Researcher: A loop leucine, met by both the heavy and light chains of an antibody Fv, marks this site on an N-acetylmuramoyl-L-alanine amidase from Bacteroidales.

The target, possibly one domain of the enzyme, is: MRAFSFFAAFVFAYMASANPPLVIDYTSRVHLGYHAKPSRNVDIIVIHSTRCLDGDPYDVKCAIEVFQHYKVASHYMIDRQGNIYRLVAEKDIAYQAGRSVLPQNGRKMLNGSSIGIELLNSPTDPPTELQYKALAELVKDIKSRYPIKYIVGHNDIAPKRKTDPWLFDWQKFNSLIK

The starting Fv is: VH: QVQLTESGPGLVAPSQSLSITCTVSGFSLTSYAVHWVRQPPGKGLEWLVVILTEGTSYYNSALKSRLSISKDNSKSQVFLKMNSLQTDDTAMYYCARDENDFYWGQGTTLTVSS VL: DIELTQSPATLSVTPGDSVSLSCRASQSVDDYLHWYQQKSHESPRLLIKYISLSESGIPSRFSGSGSGTDFTLSINSVETEDFGMYFCQQQATAKSTFGGGTKLEIK

This is the structural model for those sequences.
């Protein structure tokens, strides 16, 4: 009786998220800048670009090592092939937005209420088609679990400090998440 | 071994057009953006244009009306064209591969003189 | 286009002096500010990338600092091989513009 109820609850939880994206879980393999929480309210997605600072700019391990060195993070990273890596659990606060202000309403301290997603690309190398598809799939999945009200670029919330996401086509992205 | 080699006419009369070719080896034009940068004698570097891997281009706004860039990925060549040359277009012209930093060609001299 | 303004245009010094070269951006370039050295008849040589990260083989007397729009290249105890041109470059956008340069020359 008890084992059957547990199995039914597990199957029911699985069925609640139709077509979830494939995510590679790195949360136990990295030492990033985050604050552990039992739960939190999320209504913001912040889109970032990053690259490795030396050698292959799109080496995922290298890009994660840069975050480790500076004690910052994002919840997700999407490589050039559209593979999605979870770096910080969604319940936890990733240090990804920094000093920032939401332009729509003046809210500050945005790390606490946001999920950060990093695209591996460059100021002269736009996100790939596979990255846009993966991002859209991930964003739709996040929106099915959180009441997301704002999807913004890092440069929208910190225009005097940040220039990312680089070469990001907001029209293309918005059409993919509709 | 990454290498970029610029080739051009050397000497051109005013009002004519410049055509310079950057031939690359050791990397693919489908994987890296390529820039053109010039340097007048005794002066600083002036960024001219970039062509991205998919062919999108961005131009120095002051020179945009006179510049065009194209490429042939299969021949590993990038082409710079500049119209209505004047004597102050005399410079060393470099192409450079864009990655974490620029990997420079050796440059080619253009002299605009009657 | 992001304009980079370098000052001074020329800096005349005696070997052993310490100097600072300024680069100011017309808008934020994030951390994507690099410094080049160029000697006569040579292609530009990268010294410092991302404000403060020295390239392999660059002497420790070269250092970079700054943030956002205001950046400095410092040379502690200038040596005779340091004379030449110095340029800043930004890579915060597809248009990777350069400063006008600072000439470091012997007094």
């Amino acid at each position: 009786m008890r084992a059957f109820s547990f199995f039914a609850a597990f199957v029911f939880a699985y069925m609640a998220s139709a077509n979830p994206p494939l995510v590679i879980d790195y949360t136990s393999r990295v030492h990033l800048g985050y604050h552990a929480k039992p739960s939190r309210n999320v209504d913001i997605i912040v889109i970032h670009s990053t690259r490795c600072l030396d050698g292959d700019p799109y080496d995922v391990k290298c890009a994660i090592e840069v975050f480790q060195h500076y004690k910052v993070a994002s919840h997700y990273m999407i490589d050039r092939q559209g593979n999605i890596y979870r770096l910080v659990a969604e319940k936890d606060i990733a240090y990804q937005a920094g000093r920032s202000v939401l332009p729509q309403n003046g809210r500050k301290m945005l790390n606490g209420s946001s999920i950060g997603i990093e695209l591996l690309n460059s100021p002269t190398d736009p996100p790939t088609e596979l990255q846009y598809k993966a991002l859209a799939e991930l964003v739709k999945d996040i929106k099915s679990r959180y009441p997301i009200k704002y999807i913004v670029g890092h440069n929208d919330i910190a225009p005097k400090r940040k220039t990312d996401p680089w070469l990001f086509d907001w029209q293309k992205f918005n059409s993919l998440i509709k | 071994q990454v290498q970029l080699t610029e080739s051009g006419p050397g000497l051109v009369a005013p009002s004519q057009s410049l055509s310079i070719t950057c031939t690359v080896s050791g990397f693919s034009l489908t994987s890296y953006a390529v820039h053109w940068v010039r340097q007048p004698p005794g002066k600083g570097l002036e960024w001219l244009v970039v062509i991205l891997t998919e062919g999108t281009s961005y131009y120095n706004s002051a020179l945009k009306s006179r510049l065009s860039i194209s490429k042939d990925n299969s021949k590993s060549q990038v082409f710079l064209k500049m119209n209505s040359l004047q004597t102050d277009d005399t410079a060393m012209y470099y192409c450079a591969r864009d990655e974490n930093d620029f990997y420079w060609g050796q440059g080619t001299t253009l002299t605009v003189s009657s | 286009d992001i304009e980079l303004t370098q000052s001074p245009a020329t800096l005349s010094v005696t070997p052993g002096d310490s100097v600072s070269l300024s680069c100011r951006a017309s808008q934020s370039v994030d951390d994507y500010l690099h410094w080049y050295q160029q000697k006569s008849h040579e292609s530009p040589r990268l010294l410092i990338k991302y404000i403060s990260l020295s390239e392999s083989g660059i002497p420790s007397r070269f250092s970079g600092s700054g943030s956002g729009t205001d950046f400095t290249l410092s040379i502690n105890s200038v040596e005779t091989e340091d004379f030449g041109m110095y340029f800043c470059q930004q890579q915060a956008t597809a248009k990777s513009t350069f400063g006008g340069g600072t000439k470091l020359e012997i007094k």

Modeller: Every structure and binding effect here is a computational judgment of the interface, with nothing measured. H: and L: mark the binder's heavy and light chains, each numbered sequentially. Target residues, like that leucine, L53, have no prefix.

Researcher: The first mutant is L:Q91T, in CDR-L3, where the glutamine only grazes R51 and P123. In the model, does it tighten or loosen the complex?

Modeller: Neither; the modelled complex is about as stable. Threonine grazes the same residues, suggesting that neither side chain contributes much. The starting design remains the current lead.

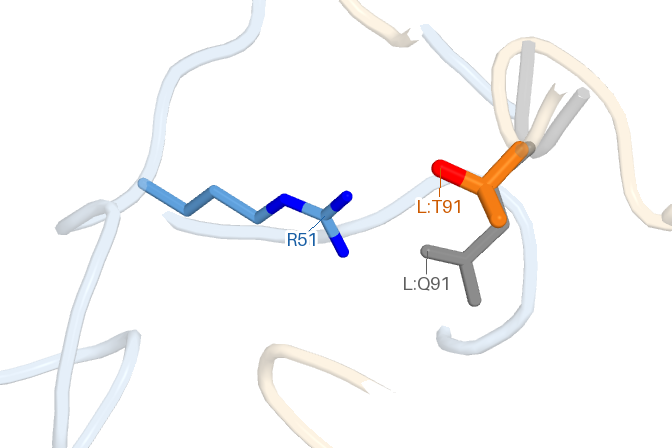
L:Q91T beside R51, with the old side chain gray, the new one orange and the target blue. These views use one predicted model apiece and draw its polar contacts as dashes; the text counts only contacts that most of the models share.

Researcher: In CDR-H3, H:F102 has no lasting target contact, while L:Y32 in CDR-L1 rests against W166. Would H:F102W + L:Y32F bind any differently?

Modeller: Yes, more strongly by prediction, and it becomes the current lead. L:F32 lies against R51 and P123 as well as W166, while H:W102 still has no lasting contact. H:N100 gains a hydrogen bond to the C52 backbone, and L:Y50 loses one to R51. Dropping the hydroxyl may let the ring settle closer, but neither replacement can be credited alone.

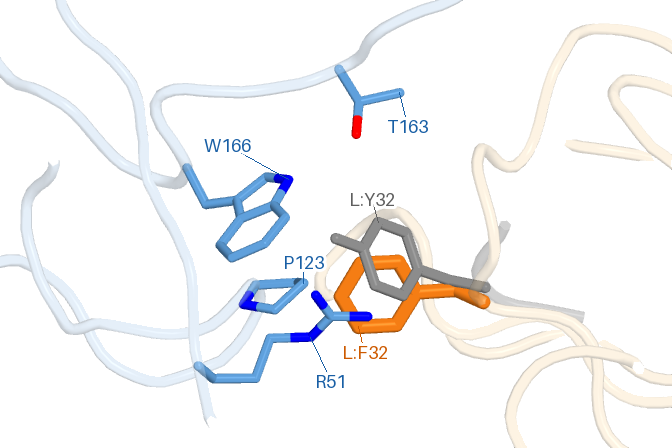
L:Y32F with R51, P123, T163 and W166.

Researcher: H:L52 in CDR-H2 sits against T124. How would you describe the impact of H:L52F on binding?

Modeller: Strongly negative, by prediction. The model finds no reliable placement for this mutant, so its contacts are unknown. The rigid ring may be too bulky for the space leucine fills.

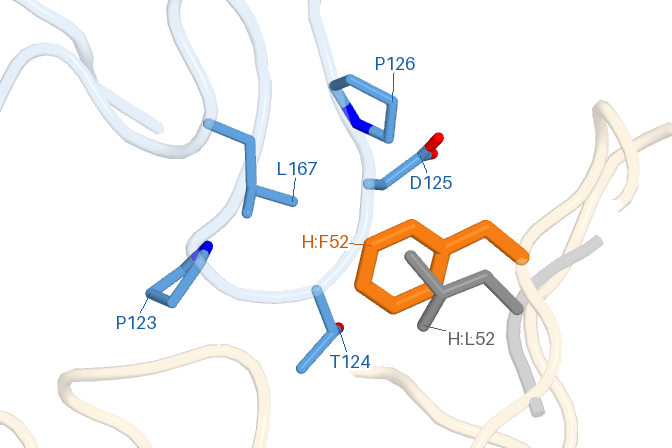
H:L52F with P123, T124, D125, P126 and L167.

Researcher: L:D30 in CDR-L1 forms a salt bridge with K162, though it lies near the acidic D164. L:A92 in CDR-L3 brushes P123, T163 and W166. Does L:D30Y + L:A92W tighten or loosen the modelled complex?

Modeller: It loosens the modelled complex greatly, leaving no dependable arrangement. Losing the charge pair, crowding in large rings, or both could be responsible.

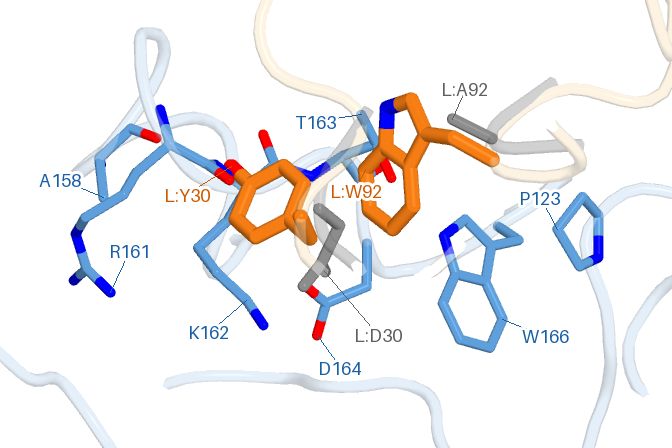
L:D30Y + L:A92W laid onto the earlier design's pose, with target residues including P123, K162, T163, D164 and W166.

Researcher: H:A33 in CDR-H1 just reaches T124. Would H:A33T bind any differently from the current lead?

Modeller: Yes, it is predicted to bind more weakly. Threonine also just reaches T124, and H:E99 no longer sits near the like-charged D125. These contacts don't explain the decline.

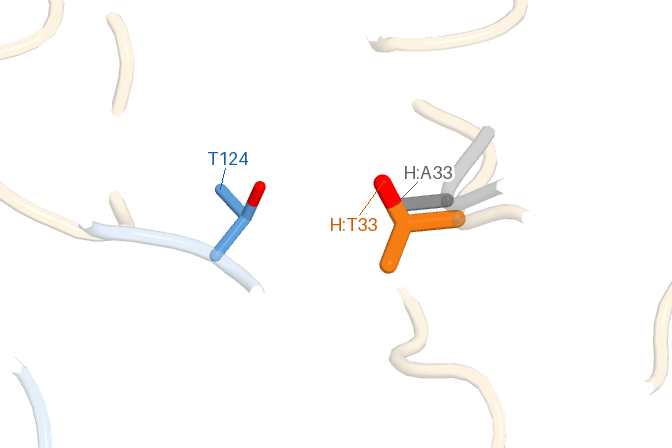
H:A33T beside T124.

Researcher: What is the impact of L:A92G, which removes the methyl group brushing P123, T163 and W166?

Modeller: Negligible, the prediction suggests. Glycine's backbone hydrogen-bonds to T163, and the methyl appears dispensable. The current lead keeps alanine.

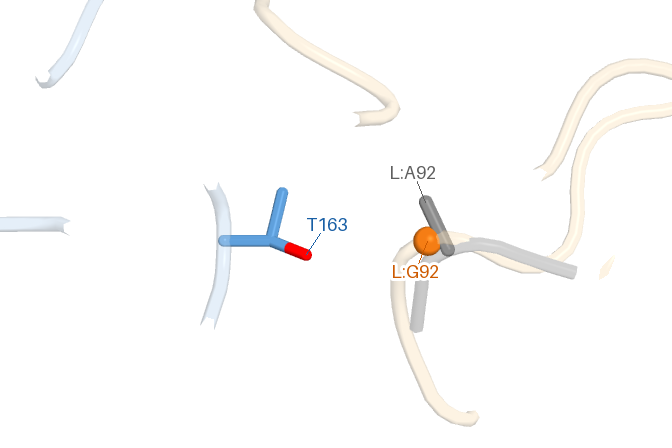
L:A92G beside T163.

Researcher: L:D31 in CDR-L1 makes a salt bridge with R51. In the model, does L:D31N tighten or loosen the complex?

Modeller: It tightens the modelled complex and is carried forward. Asparagine gives up the bridge and only skims L53, but R51 now forms a salt bridge with H:E99 and a hydrogen bond with H:N100. The H:N100 bond to C52 and the L:Y50 packing against R51 disappear. Removing a competing negative charge may free the arginine to engage CDR-H3.

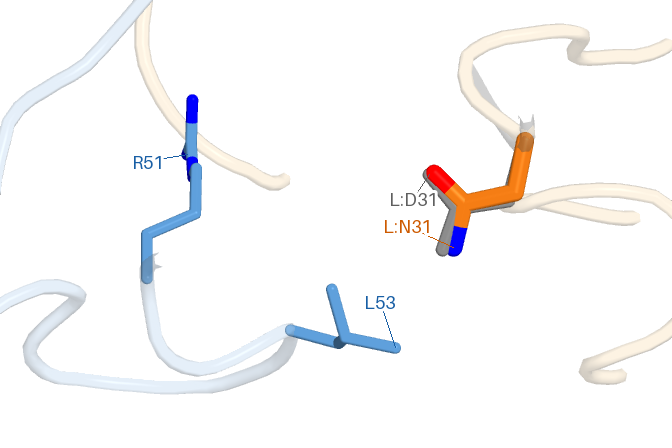
L:D31N with R51 and L53.

Researcher: H:L52 meets T124, L:F32 covers R51, P123 and W166, and L:Y50 in CDR-L2 leans on L53. Would H:L52I + L:F32K + L:Y50L bind any differently?

Modeller: Yes, far more weakly in the prediction, with no trustworthy placement. Lysine would put a positive charge beside R51, and both aromatic rings are gone. Those are plausible causes, though the replacements' effects can't be separated.

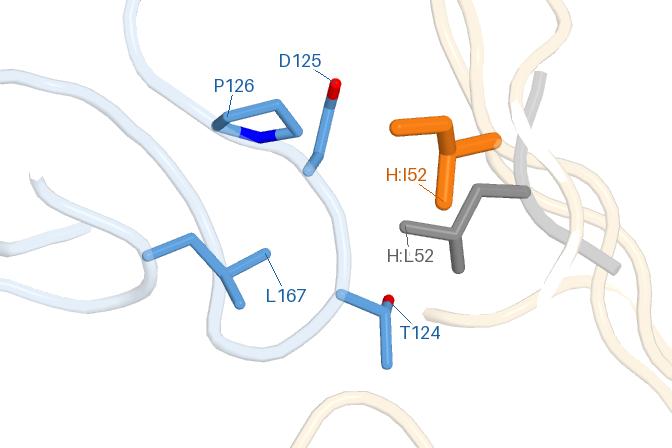
H:L52I with T124, D125, P126 and L167.

Researcher: L:S28 in CDR-L1 touches R161 and hydrogen-bonds to its backbone. How would you describe the impact of L:S28D?

Modeller: Negative, according to the model. Aspartate still touches R161, but loses the hydrogen bond and gains no salt bridge. The small hydroxyl probably suits that backbone better, despite the positive charges nearby.

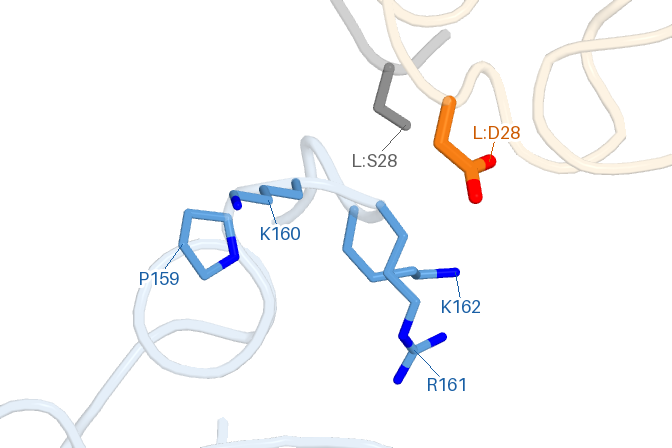
L:S28D with P159, K160, R161 and K162.

Researcher: H:E54 in CDR-H2 makes glancing contact with P126. Does H:E54G tighten or loosen the modelled complex?

Modeller: Neither; predicted binding is essentially unchanged, and glutamate stays. Glycine has no persistent target contact, while H:N100 and the framework residue L:K49 gain hydrogen bonds to the backbones of C52 and L53, respectively. This position seems peripheral.

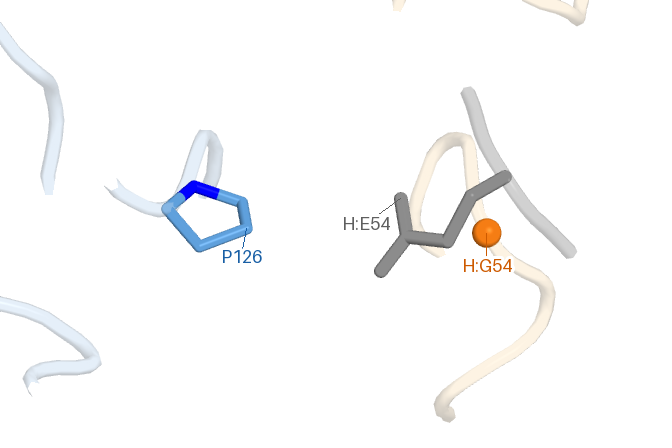
H:E54G beside P126.

Researcher: H:N100 hydrogen-bonds to R51 and the G55 backbone while lying against L53 and D54. H:L52 still meets T124, and L:Y50 meets L53. Would H:L52I + H:N100R + L:Y50D bind any differently?

Modeller: Yes, it is expected to bind more weakly. H:I52 and L:D50 keep those partners. H:R100 contacts L53 and bonds to the C52 and L53 backbones, but presses its positive charge against R51, which loses its bridge to H:E99. Repulsion may contribute, as may the missing tyrosine ring.

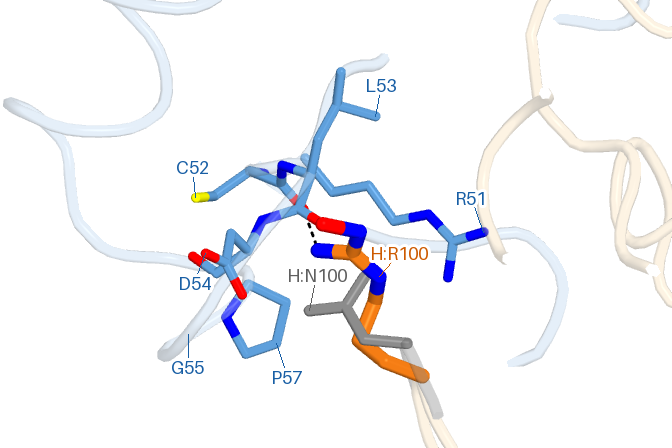
H:N100R with R51, C52, L53, D54, G55 and P57.

Researcher: H:H35 in CDR-H1 grazes T124, H:D98 in CDR-H3 rests against it and hydrogen-bonds to it, and L:A94 in CDR-L3 skims P123 and T124. What is the impact of H:H35I + H:D98P + L:A94L?

Modeller: Most likely negligible, going by the model, so none is kept. H:I35 still grazes T124, H:P98 touches it without the hydrogen bond, and L:L94 settles against T124 and L167. Added nonpolar contact may offset the lost bond.

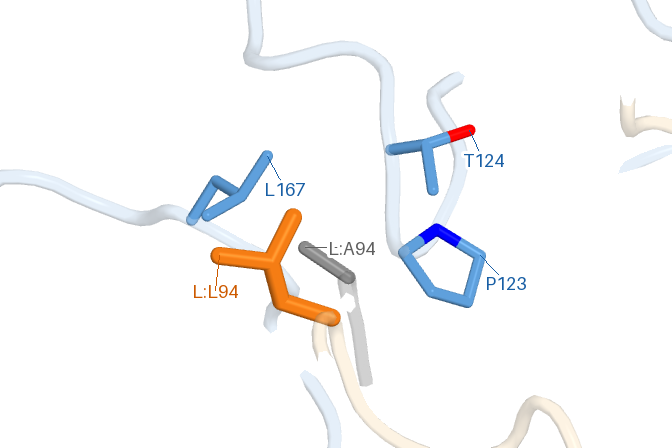
L:A94L with P123, T124 and L167.

Researcher: L:Y50Q replaces only the ring leaning on L53. In the model, does it tighten or loosen the complex?

Modeller: It loosens the modelled complex greatly. Glutamine still reaches L53, but H:N100 loses its hydrogen bond to R51. A flexible polar side chain is probably a poor substitute for a broad aromatic face against leucine.

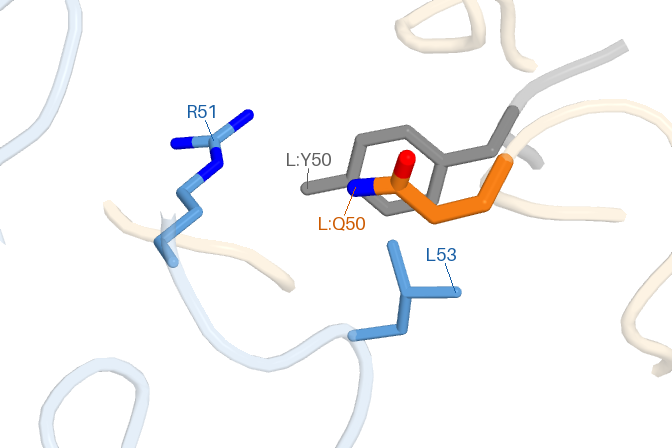
L:Y50Q with R51 and L53.

Researcher: The binder's L:L53, in CDR-L2, contacts the target's L53. L:Q91 brushes P123, and L:A94 brushes P123 and T124. Would L:L53I + L:Q91T + L:A94P bind any differently?

Modeller: Yes, more strongly by prediction, making it the current lead. L:I53 keeps the leucine contact, L:T91 still brushes P123, and L:P94 now rests on L167. Proline may add nonpolar contact while stiffening CDR-L3. L:Q91T alone made little difference earlier, which hints at the other replacements without isolating either.

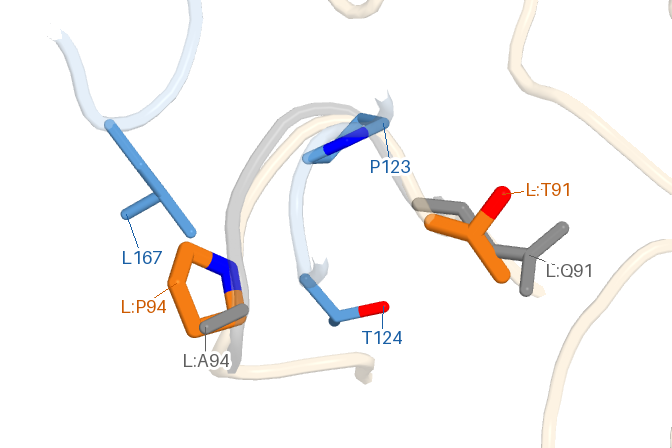
L:A94P + L:Q91T with P123, T124 and L167.

Researcher: H:D98 hydrogen-bonds to T124, while L:Y50 and L:I53 lie against the target's L53. How would you describe the impact of H:D98E + L:Y50D + L:I53K?

Modeller: Severely negative in the prediction, which offers no credible bound arrangement. Surrounding a nonpolar leucine with charges is probably costly, and the longer glutamate may misalign the T124 bond.

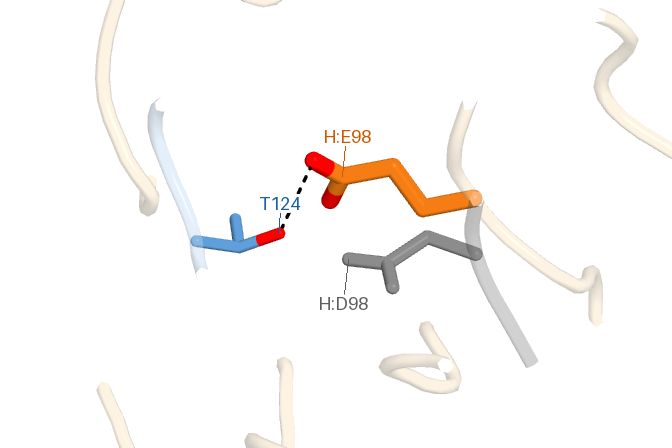
H:D98E beside T124.

Researcher: H:T56 in CDR-H2 makes no consistent target contact. Does H:T56K tighten or loosen the modelled complex?

Modeller: It tightens the modelled complex and joins the current lead. Lysine makes no consistent contact either. H:E99 gains a hydrogen bond to S122, and H:D98 loses its packing against T124 while keeping its hydrogen bond. The effect may be indirect; the contacts don't show how lysine causes it.

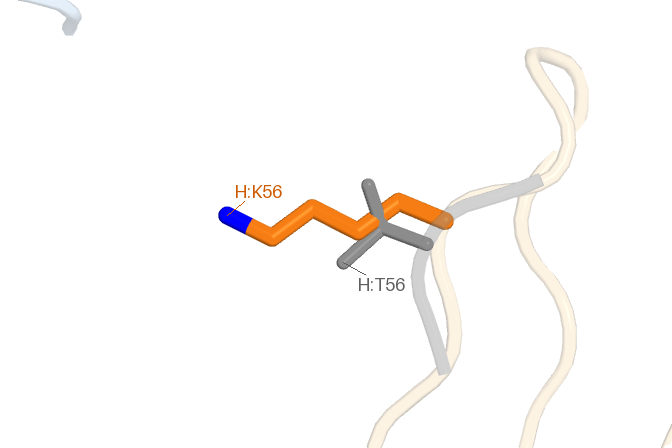
H:T56K, with no target residue close enough to be drawn.

Researcher: L:Y50 now hydrogen-bonds to R51 as well as leaning on L53. Would L:Y50F bind any differently?

Modeller: No, essentially no differently by prediction, so tyrosine stays. Phenylalanine loses the hydrogen bond but retains the L53 contact. Taken with L:Y50Q, this suggests that the ring matters much more than its hydroxyl.

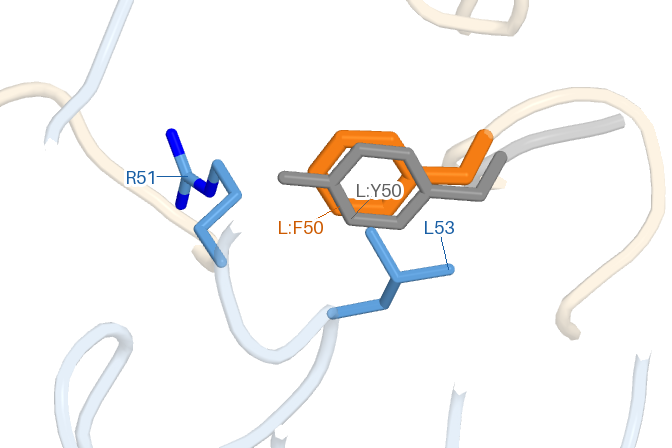
L:Y50F with R51 and L53.

Researcher: Which design comes out best overall?

Modeller: The one carrying H:T56K + H:F102W + L:D31N + L:Y32F + L:L53I + L:Q91T + L:A94P. It is predicted to bind far better than the start, with a confidently modelled interface.

Its sequence is: VH: QVQLTESGPGLVAPSQSLSITCTVSGFSLTSYAVHWVRQPPGKGLEWLVVILTEGKSYYNSALKSRLSISKDNSKSQVFLKMNSLQTDDTAMYYCARDENDWYWGQGTTLTVSS VL: DIELTQSPATLSVTPGDSVSLSCRASQSVDNFLHWYQQKSHESPRLLIKYISISESGIPSRFSGSGSGTDFTLSINSVETEDFGMYFCQQTATPKSTFGGGTKLEIK

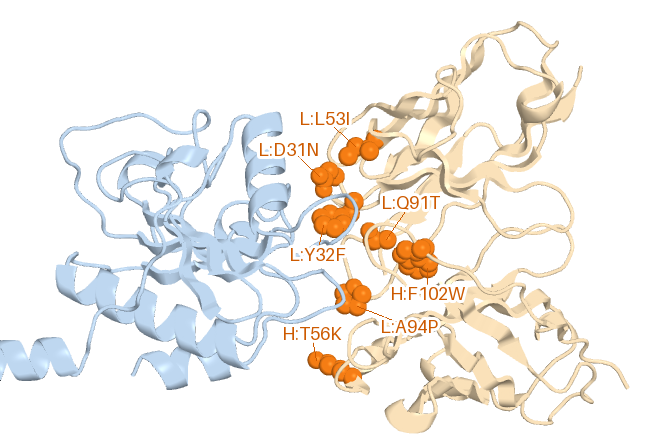
The whole final complex, with the target pale blue, the binder pale orange and side chains that differ from the start as orange spheres.

Researcher: What does this target want from a binder?

Modeller: The predictions favor nonpolar cover for the target's L53, from an aromatic ring at L:50 and an aliphatic side chain at L:53. They also favor phenylalanine at L:32 against R51, P123 and W166, and proline at L:94, though both arrive with other replacements. Leucine suits H:52 against T124, and lysine helps at H:56 for unclear reasons.

For polar contacts, they favor neutral asparagine at L:31, with H:E99 and H:N100 engaging R51, and serine at L:28 for the R161 backbone. The best design also keeps salt bridges from L:D30 to K162 and L:K49 to D54, and the hydrogen bond from H:D98 to T124, though no mutant isolates these.

The predictions argue against phenylalanine at H:52, threonine at H:33, aspartate at L:28 and glutamine at L:50. Less directly, the combined mutants warn against positive charge beside R51, charges around the target's L53, and bulky rings at L:30 and L:92 together.